Engineer: The target is the Roadblock/LAMTOR2 domain-containing protein from Nitrososphaerota incertae sedis: MESEKYHKIYETIQNIDSKIRFITIIDYEGRLLFGGQKEGVSNYLKPDHQKESLRHAMDAWKLRDKFSNYIGKGKYAVVEYEKIKRISIPFEENKMIYLTTEVDADHQSIVNSILKLVE

The starting antibody Fv is: VH: QITLKESGPTLVKPTQTLTLTCTFSGFSASHFNWKVSWIRQPPGKALEWLASINYKDKTTNNPSLKSRLTVTKDTSKNQVVLTMTNMDPVDTATYYCARVLNFDGQYIGLDVWGQGTLVTVSS VL: DIQMTQSPSSLSTSVGDRVTITCRASQGILHYLAWYQQKPGKAPKLLIYAADSLLSGVASRFSGSGSGTDFTFTISSLQPEDVATYFCQQYQSTPWTFGQGTKLEIK

Computed backbone of the complex, before any changes:
């Protein structure tokens, strides 16, 4: 039931843009609830580093959330590296949609599509 | 405890179709990140990957055998079925099914194997 | 297709010795390399994934290293139960391919 809901979200996001590499739904502790590496696309991070990266994404979001009382709720974050972009979008009360893209992806178009999906 | 077991014929004549069944337990066939793969090993030779199927029936076949291979699954029975057409004596091998584990969003290899079944192709 | 070349093809050494087996990929595979142990008449057993990560329950004398194209598998102190054939395998891209194996024996 929760797995089927997450599966539908995963499939919808995967079809937004061919330059998406990795798509997950993570919980408040940064643990993977659903998703992973797109089929046929290699991950630059080894499994242990990917696990740490997910925890880092949620921890960083919690730090940013401290300012919500002053400047409003955070809507998304995009961090660009030389090889990939990391994108974090809040989902439900205590979850996050976390994804990565190719560096040349149109991340604003992708983010806008995901924000409409989770509204 | 996760287990896989191959079943099917051990002797097949040239040109016949081979059908092997992999029965598994200890993991849910509906879990989003599992795959089952078929691998064979001719006597005294290297392992050869044949095909994989995931929880949503997405299949990937070795291109060198693509037209001969079909992989299907029956989720209600926890079974994956390999069909291989036009068998030839060079296809004599031990056939294995194995689970591809996904851990933290990545595949980490073939972590659980069946015991294997020897299939001999002979007149 | 990515070819996996393993060296040596066979090795005979003594209990307690350090064993080193190498594996080369014909193109870069990042960390997408696994090492398997296969005893006669048995299915392969996964020991190491992601080039250097030891699977839970596998003895600590087994280790792996490398990235890209050149990989090494090591047994720090050979035990009698380690007599087997060892295979590397790339799983970065299909078709997944295996090395031809290294047969390890005790003198």
């Amino acid at each position: 039931m929760e797995s089927e809901k997450y599966h539908k979200i995963y499939e919808t996001i995967q079809n937004i843009d061919s330059k998406i590499r990795f798509i997950t739904i993570i919980d408040y502790e940064g643990r993977l609830l659903f998703g992973g590496q797109k089929e046929g696309v290699s991950n630059y991070l080894k499994p242990d580093h990917q696990k740490e990266s997910l925890r880092h994404a949620m921890d960083a979001w919690k730090l940013r959330d401290k300012f919500s009382n002053y400047i409003g709720k955070g809507k998304y974050a995009v961090v660009e590296y030389e090889k990939i972009k990391r994108i974090s979008i809040p989902f439900e009360e205590n979850k996050m949609i976390y994804l990565t893209t190719e560096v040349d992806a149109d991340h604003q178009s992708i983010v806008n599509s995901i924000l409409k999906l989770v509204e | 405890q996760i287990t896989l077991k191959e079943s099917g014929p051990t002797l097949v004549k040239p040109t016949q179709t081979l059908t092997l069944t992999c029965t598994f337990s200890g993991f849910s066939a509906s879990h989003f990140n599992w795959k089952v793969s078929w691998i064979r090993q001719p006597p005294g030779k290297a392992l050869e990957w044949l095909a994989s199927i995931n929880y949503k029936d997405k299949t990937t076949n070795n291109p060198s055998l693509k037209s001969r291979l079909t992989v299907t699954k029956d989720t209600s029975k926890n079974q994956v079925v390999l069909t291989m057409t036009n068998m030839d004596p060079v296809d004599t091998a031990t056939y294995y099914c194995a689970r591809v584990l996904n851990f933290d969003g990545q595949y980490i290899g073939l972590d659980v194997w069946g015991q294997g079944t020897l299939v001999t192709v002979s007149s | 297709d990515i070819q996996m070349t393993q060296s040596p093809s066979s090795l005979s050494t003594s209990v307690g010795d350090r064993v080193t087996i190498t594996c080369r990929a014909s193109q870069g595979i990042l960390h997408y390399l696994a090492w398997y142990q296969q005893k006669p008449g048995k299915a392969p057993k996964l020991l190491i994934y992601a080039a250097d990560s030891l699977l839970s329950g596998v003895a600590s004398r087994f280790s792996g290293s490398g990235s890209g194209t050149d990989f090494t598998f090591t047994i720090s102190s050979l035990q009698p139960e380690d007599v087997a054939t060892y295979f590397c395998q790339q799983y970065q891209s299909t078709p997944w391919t295996f090395g031809q194996g290294t047969k390890l024996e005790i003198k």

Analyst: All structures and shifts in binding here are computed predictions, with no measurement to confirm them.

Engineer: Numbering each chain sequentially, what does isoleucine in place of VL Leu30 do?

Analyst: The design ranks far lower than its parent, the starting Fv. Leu30, in CDR-L1, rests against target Tyr44, while the isoleucine design has no reliable predicted complex. Branching nearer the backbone may fit poorly here.

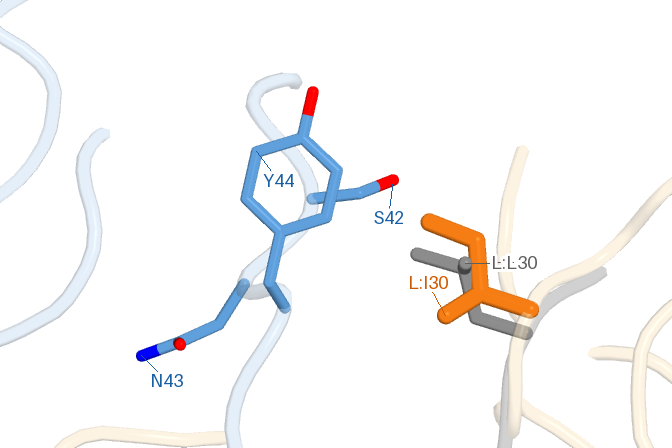
Isoleucine (orange) in place of VL Leu30 (gray), with target Ser42, Asn43 and Tyr44 (blue). Throughout, dashed lines are the polar contacts of just the one model drawn; the text goes by what most predictions agree on, which may be fewer bonds.

Engineer: And glutamate in place of VH Gly105, in CDR-H3?

Analyst: It is predicted to be strongly deleterious. Gly105 makes a backbone-to-backbone hydrogen bond with target Gln37. The glutamate design cannot be placed confidently, perhaps because so close an approach leaves little room for a side chain.

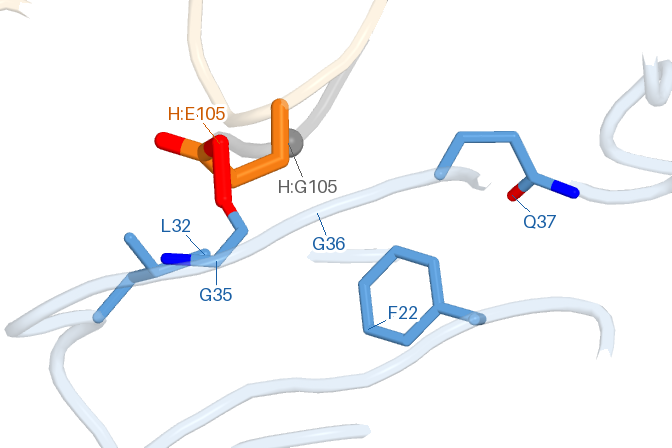
Glutamate in place of VH Gly105, with target Gly35, Gly36 and Gln37.

Engineer: What about leucine in place of VH Phe32, in CDR-H1?

Analyst: That is predicted to be neutral, so the parent stays. Phenylalanine lies against target Phe34 and Gly35, and leucine keeps the Phe34 contact. A smaller hydrophobic side chain seems sufficient.

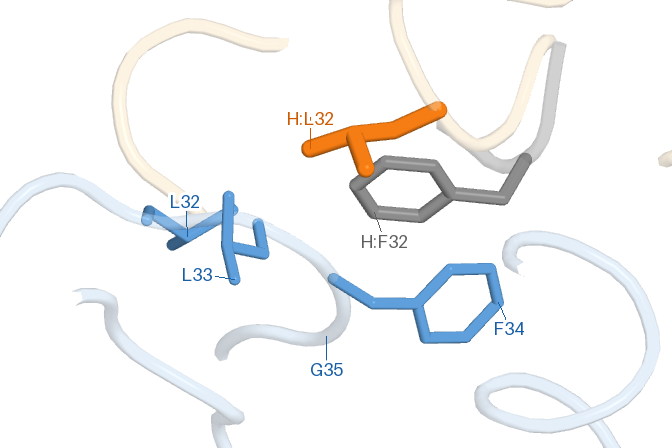
Leucine in place of VH Phe32, with target Phe34 and Gly35.

Engineer: How does phenylalanine in place of VL Tyr32 fare?

Analyst: The design is predicted to bind much more weakly. This CDR-L1 tyrosine contacts target Ser42 and hydrogen-bonds to the backbone of target Asn43. Phenylalanine lacks only the hydroxyl, yet no dependable binding mode emerges, suggesting that the bond matters.

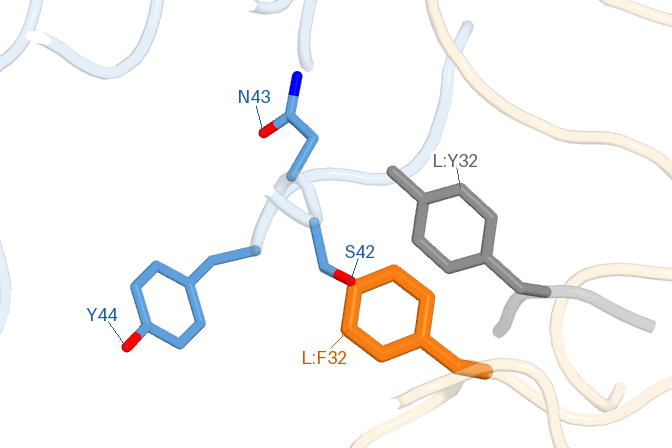
Phenylalanine in place of VL Tyr32, with target Ser42, Asn43 and Tyr44.

Engineer: And valine in place of VL Gln92, in CDR-L3?

Analyst: It ranks about level with the parent and is not kept. Glutamine hydrogen-bonds to target Ser42, which valine only grazes. New contacts may compensate: VL His31 meets target Leu45, and VL Tyr32 settles against target Asn43.

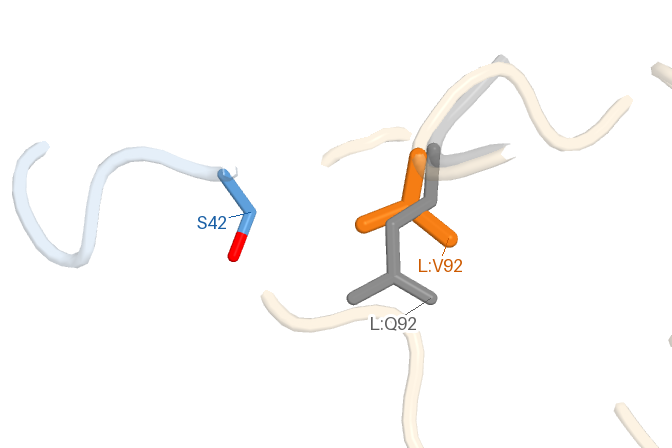
Valine in place of VL Gln92, with target Ser42.

Engineer: What happens with lysine in place of VL Tyr32?

Analyst: The design ranks far lower. Its bound arrangement is uncertain, but a flexible, charged chain probably cannot reproduce tyrosine's fit against target Ser42 and Asn43.

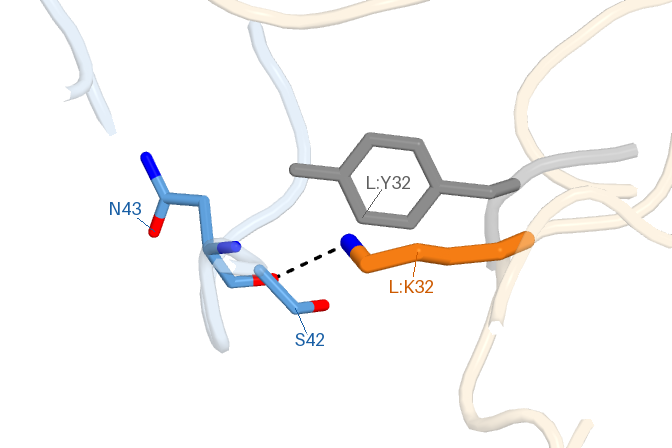
Lysine in place of VL Tyr32, with target Ser42 and Asn43.

Engineer: And the opposite charge, glutamate in place of VL Tyr32?

Analyst: Much weaker binding is predicted, with no trustworthy complex. Glutamate is shorter than tyrosine and normally cannot donate a hydrogen bond, so it may be a poor partner for the backbone of target Asn43.

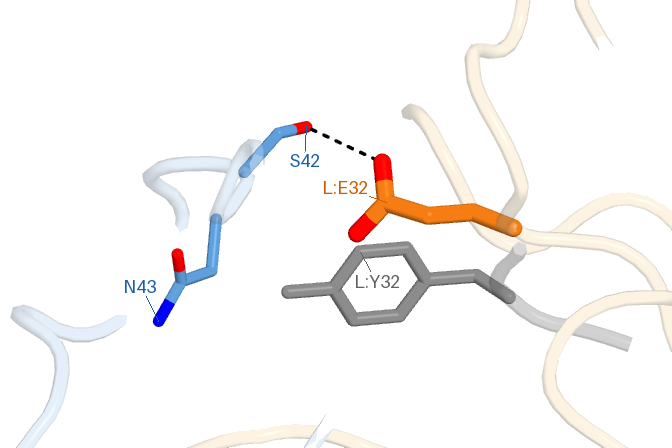
Glutamate in place of VL Tyr32, with target Ser42 and Asn43.

Engineer: What of arginine in place of VL Tyr32?

Analyst: It too is predicted to be strongly deleterious, and its placement is unresolved. Arginine has reach and hydrogen-bond donors, but these variants together suggest that the target loop at Ser42 and Asn43 favors a ring and hydroxyl combined.

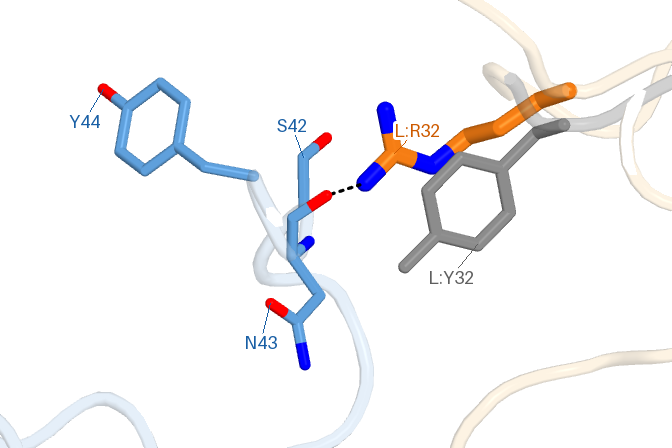
Arginine in place of VL Tyr32, with target Ser42, Asn43 and Tyr44.

Engineer: In CDR-L2, what does valine in place of VL Ala50 do?

Analyst: That design ranks much lower. Alanine's methyl group sits against target Pro47, in a helix. Valine may crowd that spot, though without a confident structure this is only an inference.

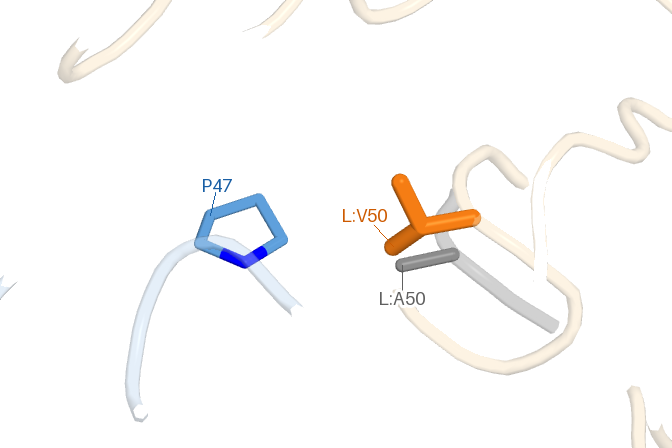
Valine in place of VL Ala50, with target Pro47.

Engineer: How about valine in place of VH Gly105?

Analyst: The design is predicted to bind more weakly, and no well-defined complex appears. As valine is uncharged, the difficulty it shares with glutamate may be bulk where glycine's backbone bonds to target Gln37.

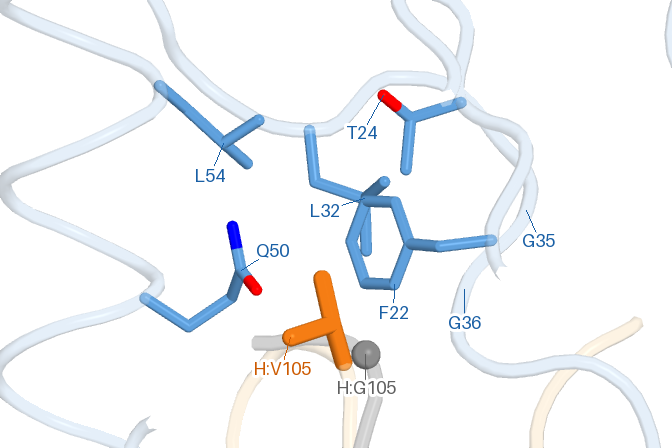
Valine in place of VH Gly105, with target Phe22, Leu32, Gly35 and Gly36.

Engineer: And tryptophan in place of VH Asp104, in CDR-H3?

Analyst: It ranks far higher and becomes the parent. Aspartate contacts only target Lys51, whereas tryptophan spans target Arg31 and Leu32 in a loop and Lys51 and Leu54 in a helix. Burying the broad ring against these side chains plausibly outweighs two losses: the hydrogen bond from VH Tyr55 to target His7, and the contact of VL Leu30 with target Tyr44.

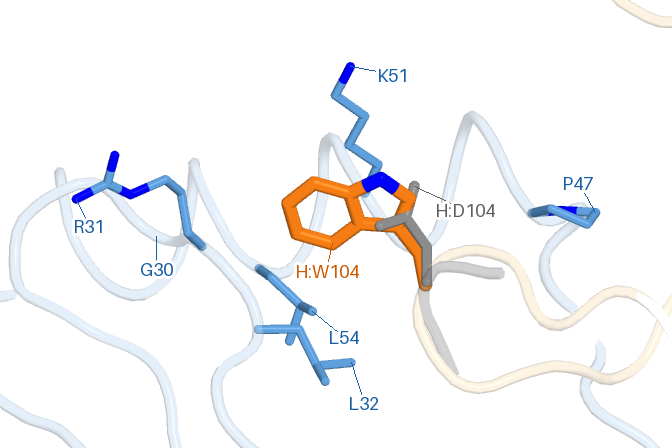
Tryptophan in place of VH Asp104, with target Arg31, Leu32, Lys51 and Leu54.

Engineer: On that parent, what does valine in place of VH Ile108 do?

Analyst: It is predicted to be beneficial and is carried forward. Either residue at this CDR-H3 position only brushes target Pro47, so the local contacts do not explain the gain. VH Tyr55 does recover its hydrogen bond to target His7, which may contribute.

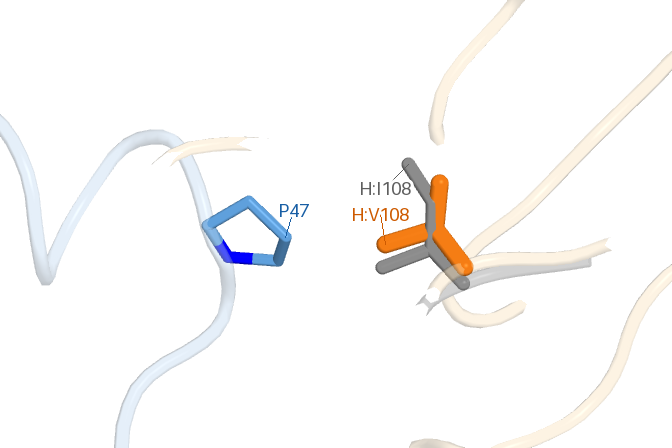
Valine in place of VH Ile108, with target Pro47.

Engineer: What about leucine in place of VH Phe103, in the same loop?

Analyst: This design is predicted to bind more tightly and is the new parent. Both side chains lean on target Pro47. Neighboring VH Trp104 now also reaches target Gln50, while VH Tyr55 loses its packing against target His7. The smaller leucine may let the tryptophan seat better.

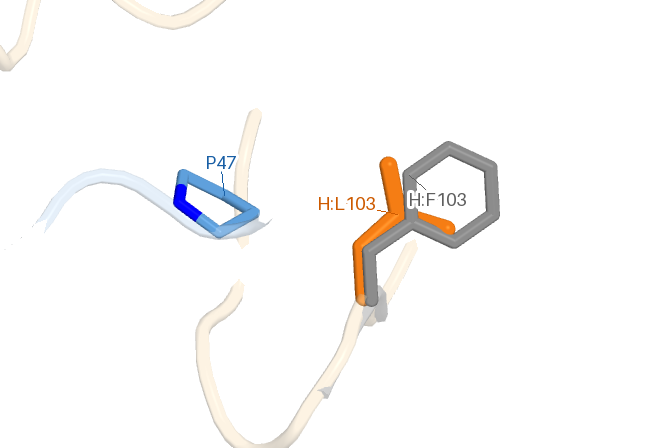
Leucine in place of VH Phe103, with target Pro47.

Engineer: And leucine in place of VH Trp104?

Analyst: The design ranks far lower, so tryptophan stays. Leucine retains target Lys51 but gives up Arg31, Leu32, Gln50 and Leu54. Hydrophobicity alone appears insufficient without the size to bridge loop and helix.

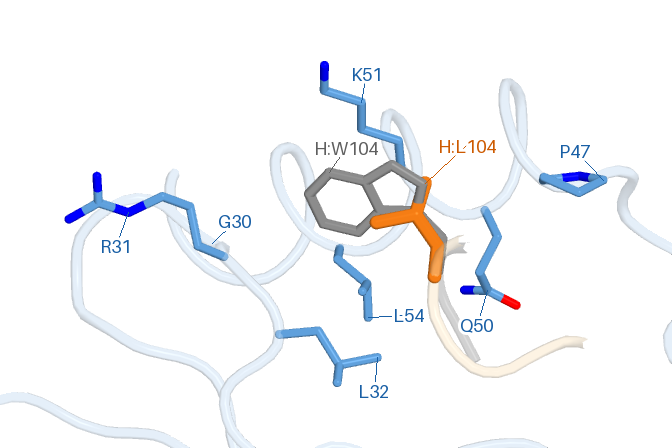
Leucine in place of VH Trp104, with target Arg31, Leu32, Gln50, Lys51 and Leu54.

Engineer: How does histidine in place of VH Gly105 fare?

Analyst: It is predicted to be strongly deleterious. Histidine touches target Phe22, Leu32, Gly35 and Gly36 and hydrogen-bonds to Thr24, but the backbone bond to Gln37 disappears. VH Lys58 takes over the salt bridge to target Glu39 from VH Lys35, VH Phe32 leaves target Leu32, and VH Tyr55 loses its bond to target His7. Making room for a side chain seems to cost more than the new contacts return, consistent with glutamate and valine here.

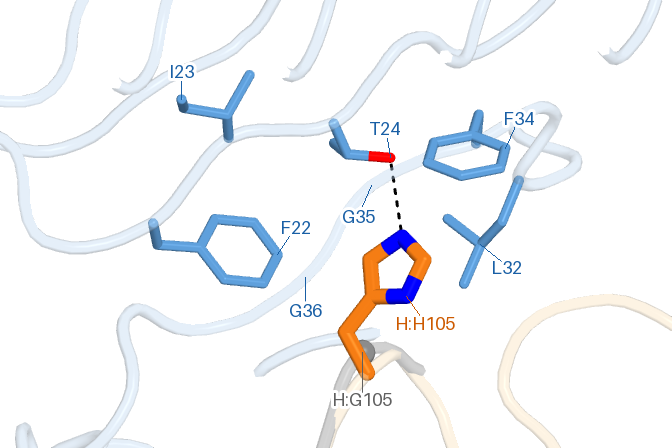
Histidine in place of VH Gly105, with target Phe22, Thr24, Leu32, Gly35 and Gly36.

Engineer: What does asparagine in place of VH Tyr107 do?

Analyst: The prediction is neutral, and the parent is retained. This CDR-H3 tyrosine hydrogen-bonds to target Glu39 in the starting Fv but only skims it in the parent. Asparagine makes no lasting target contact, and there is apparently little to lose.

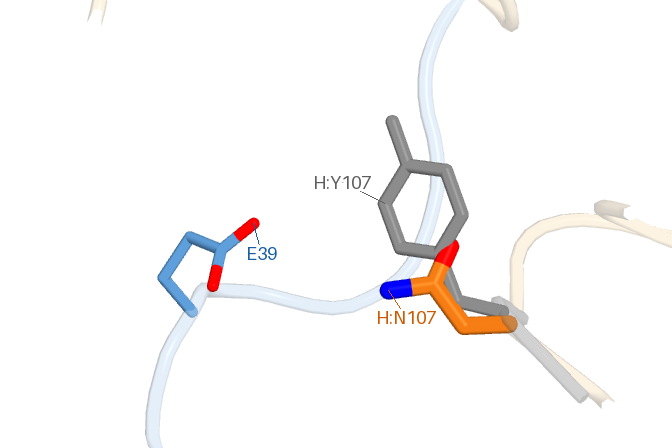
Asparagine in place of VH Tyr107, with target Glu39.

Engineer: Which design ranks highest overall?

Analyst: The one combining VH Leu103, Trp104 and Val108. It ranks far higher than the start and has a confidently predicted interface: VH: QITLKESGPTLVKPTQTLTLTCTFSGFSASHFNWKVSWIRQPPGKALEWLASINYKDKTTNNPSLKSRLTVTKDTSKNQVVLTMTNMDPVDTATYYCARVLNLWGQYVGLDVWGQGTLVTVSS VL: DIQMTQSPSSLSTSVGDRVTITCRASQGILHYLAWYQQKPGKAPKLLIYAADSLLSGVASRFSGSGSGTDFTFTISSLQPEDVATYFCQQYQSTPWTFGQGTKLEIK

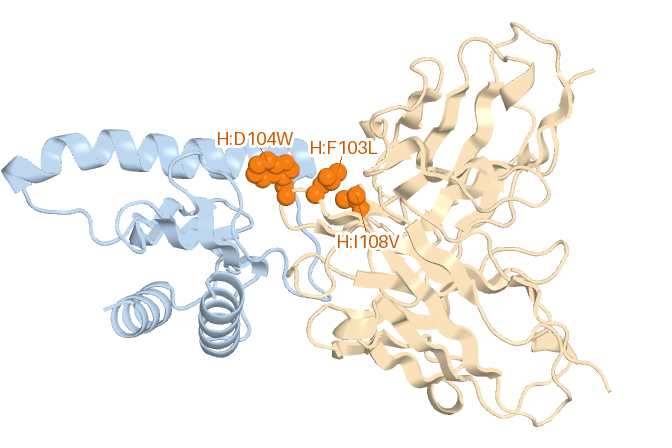
The final complex, with the target pale blue, the binder pale orange and the substituted VH Leu103, Trp104 and Val108 as orange spheres.

Engineer: So what does this target want from a binder?

Analyst: In CDR-H3, the predictions favor tryptophan at VH 104 to bridge the target's loop and helix, beside glycine at VH 105 for the backbone bond to target Gln37. Around them, they prefer the somewhat smaller hydrophobic residues leucine at VH 103 and valine at VH 108. In VL, they favor Tyr32 with both ring and hydroxyl, a small Ala50, and leucine over isoleucine at position 30.

The modelled interface also holds salt bridges from VH Lys35, VH Lys56 and VL Asp52 to target Glu39, Glu4 and Lys46, respectively. VH Tyr55 hydrogen-bonds to target His7, and VH Gln106 to the backbone of target Leu45, though no substitution tests any of these directly.

VH 32, VH 107 and VL 92 each tolerate the one alternative tried. The predictions argue against adding a side chain at VH 105, shrinking VH Trp104, replacing VL Tyr32, or introducing branching near the backbone at VL 30 or VL 50.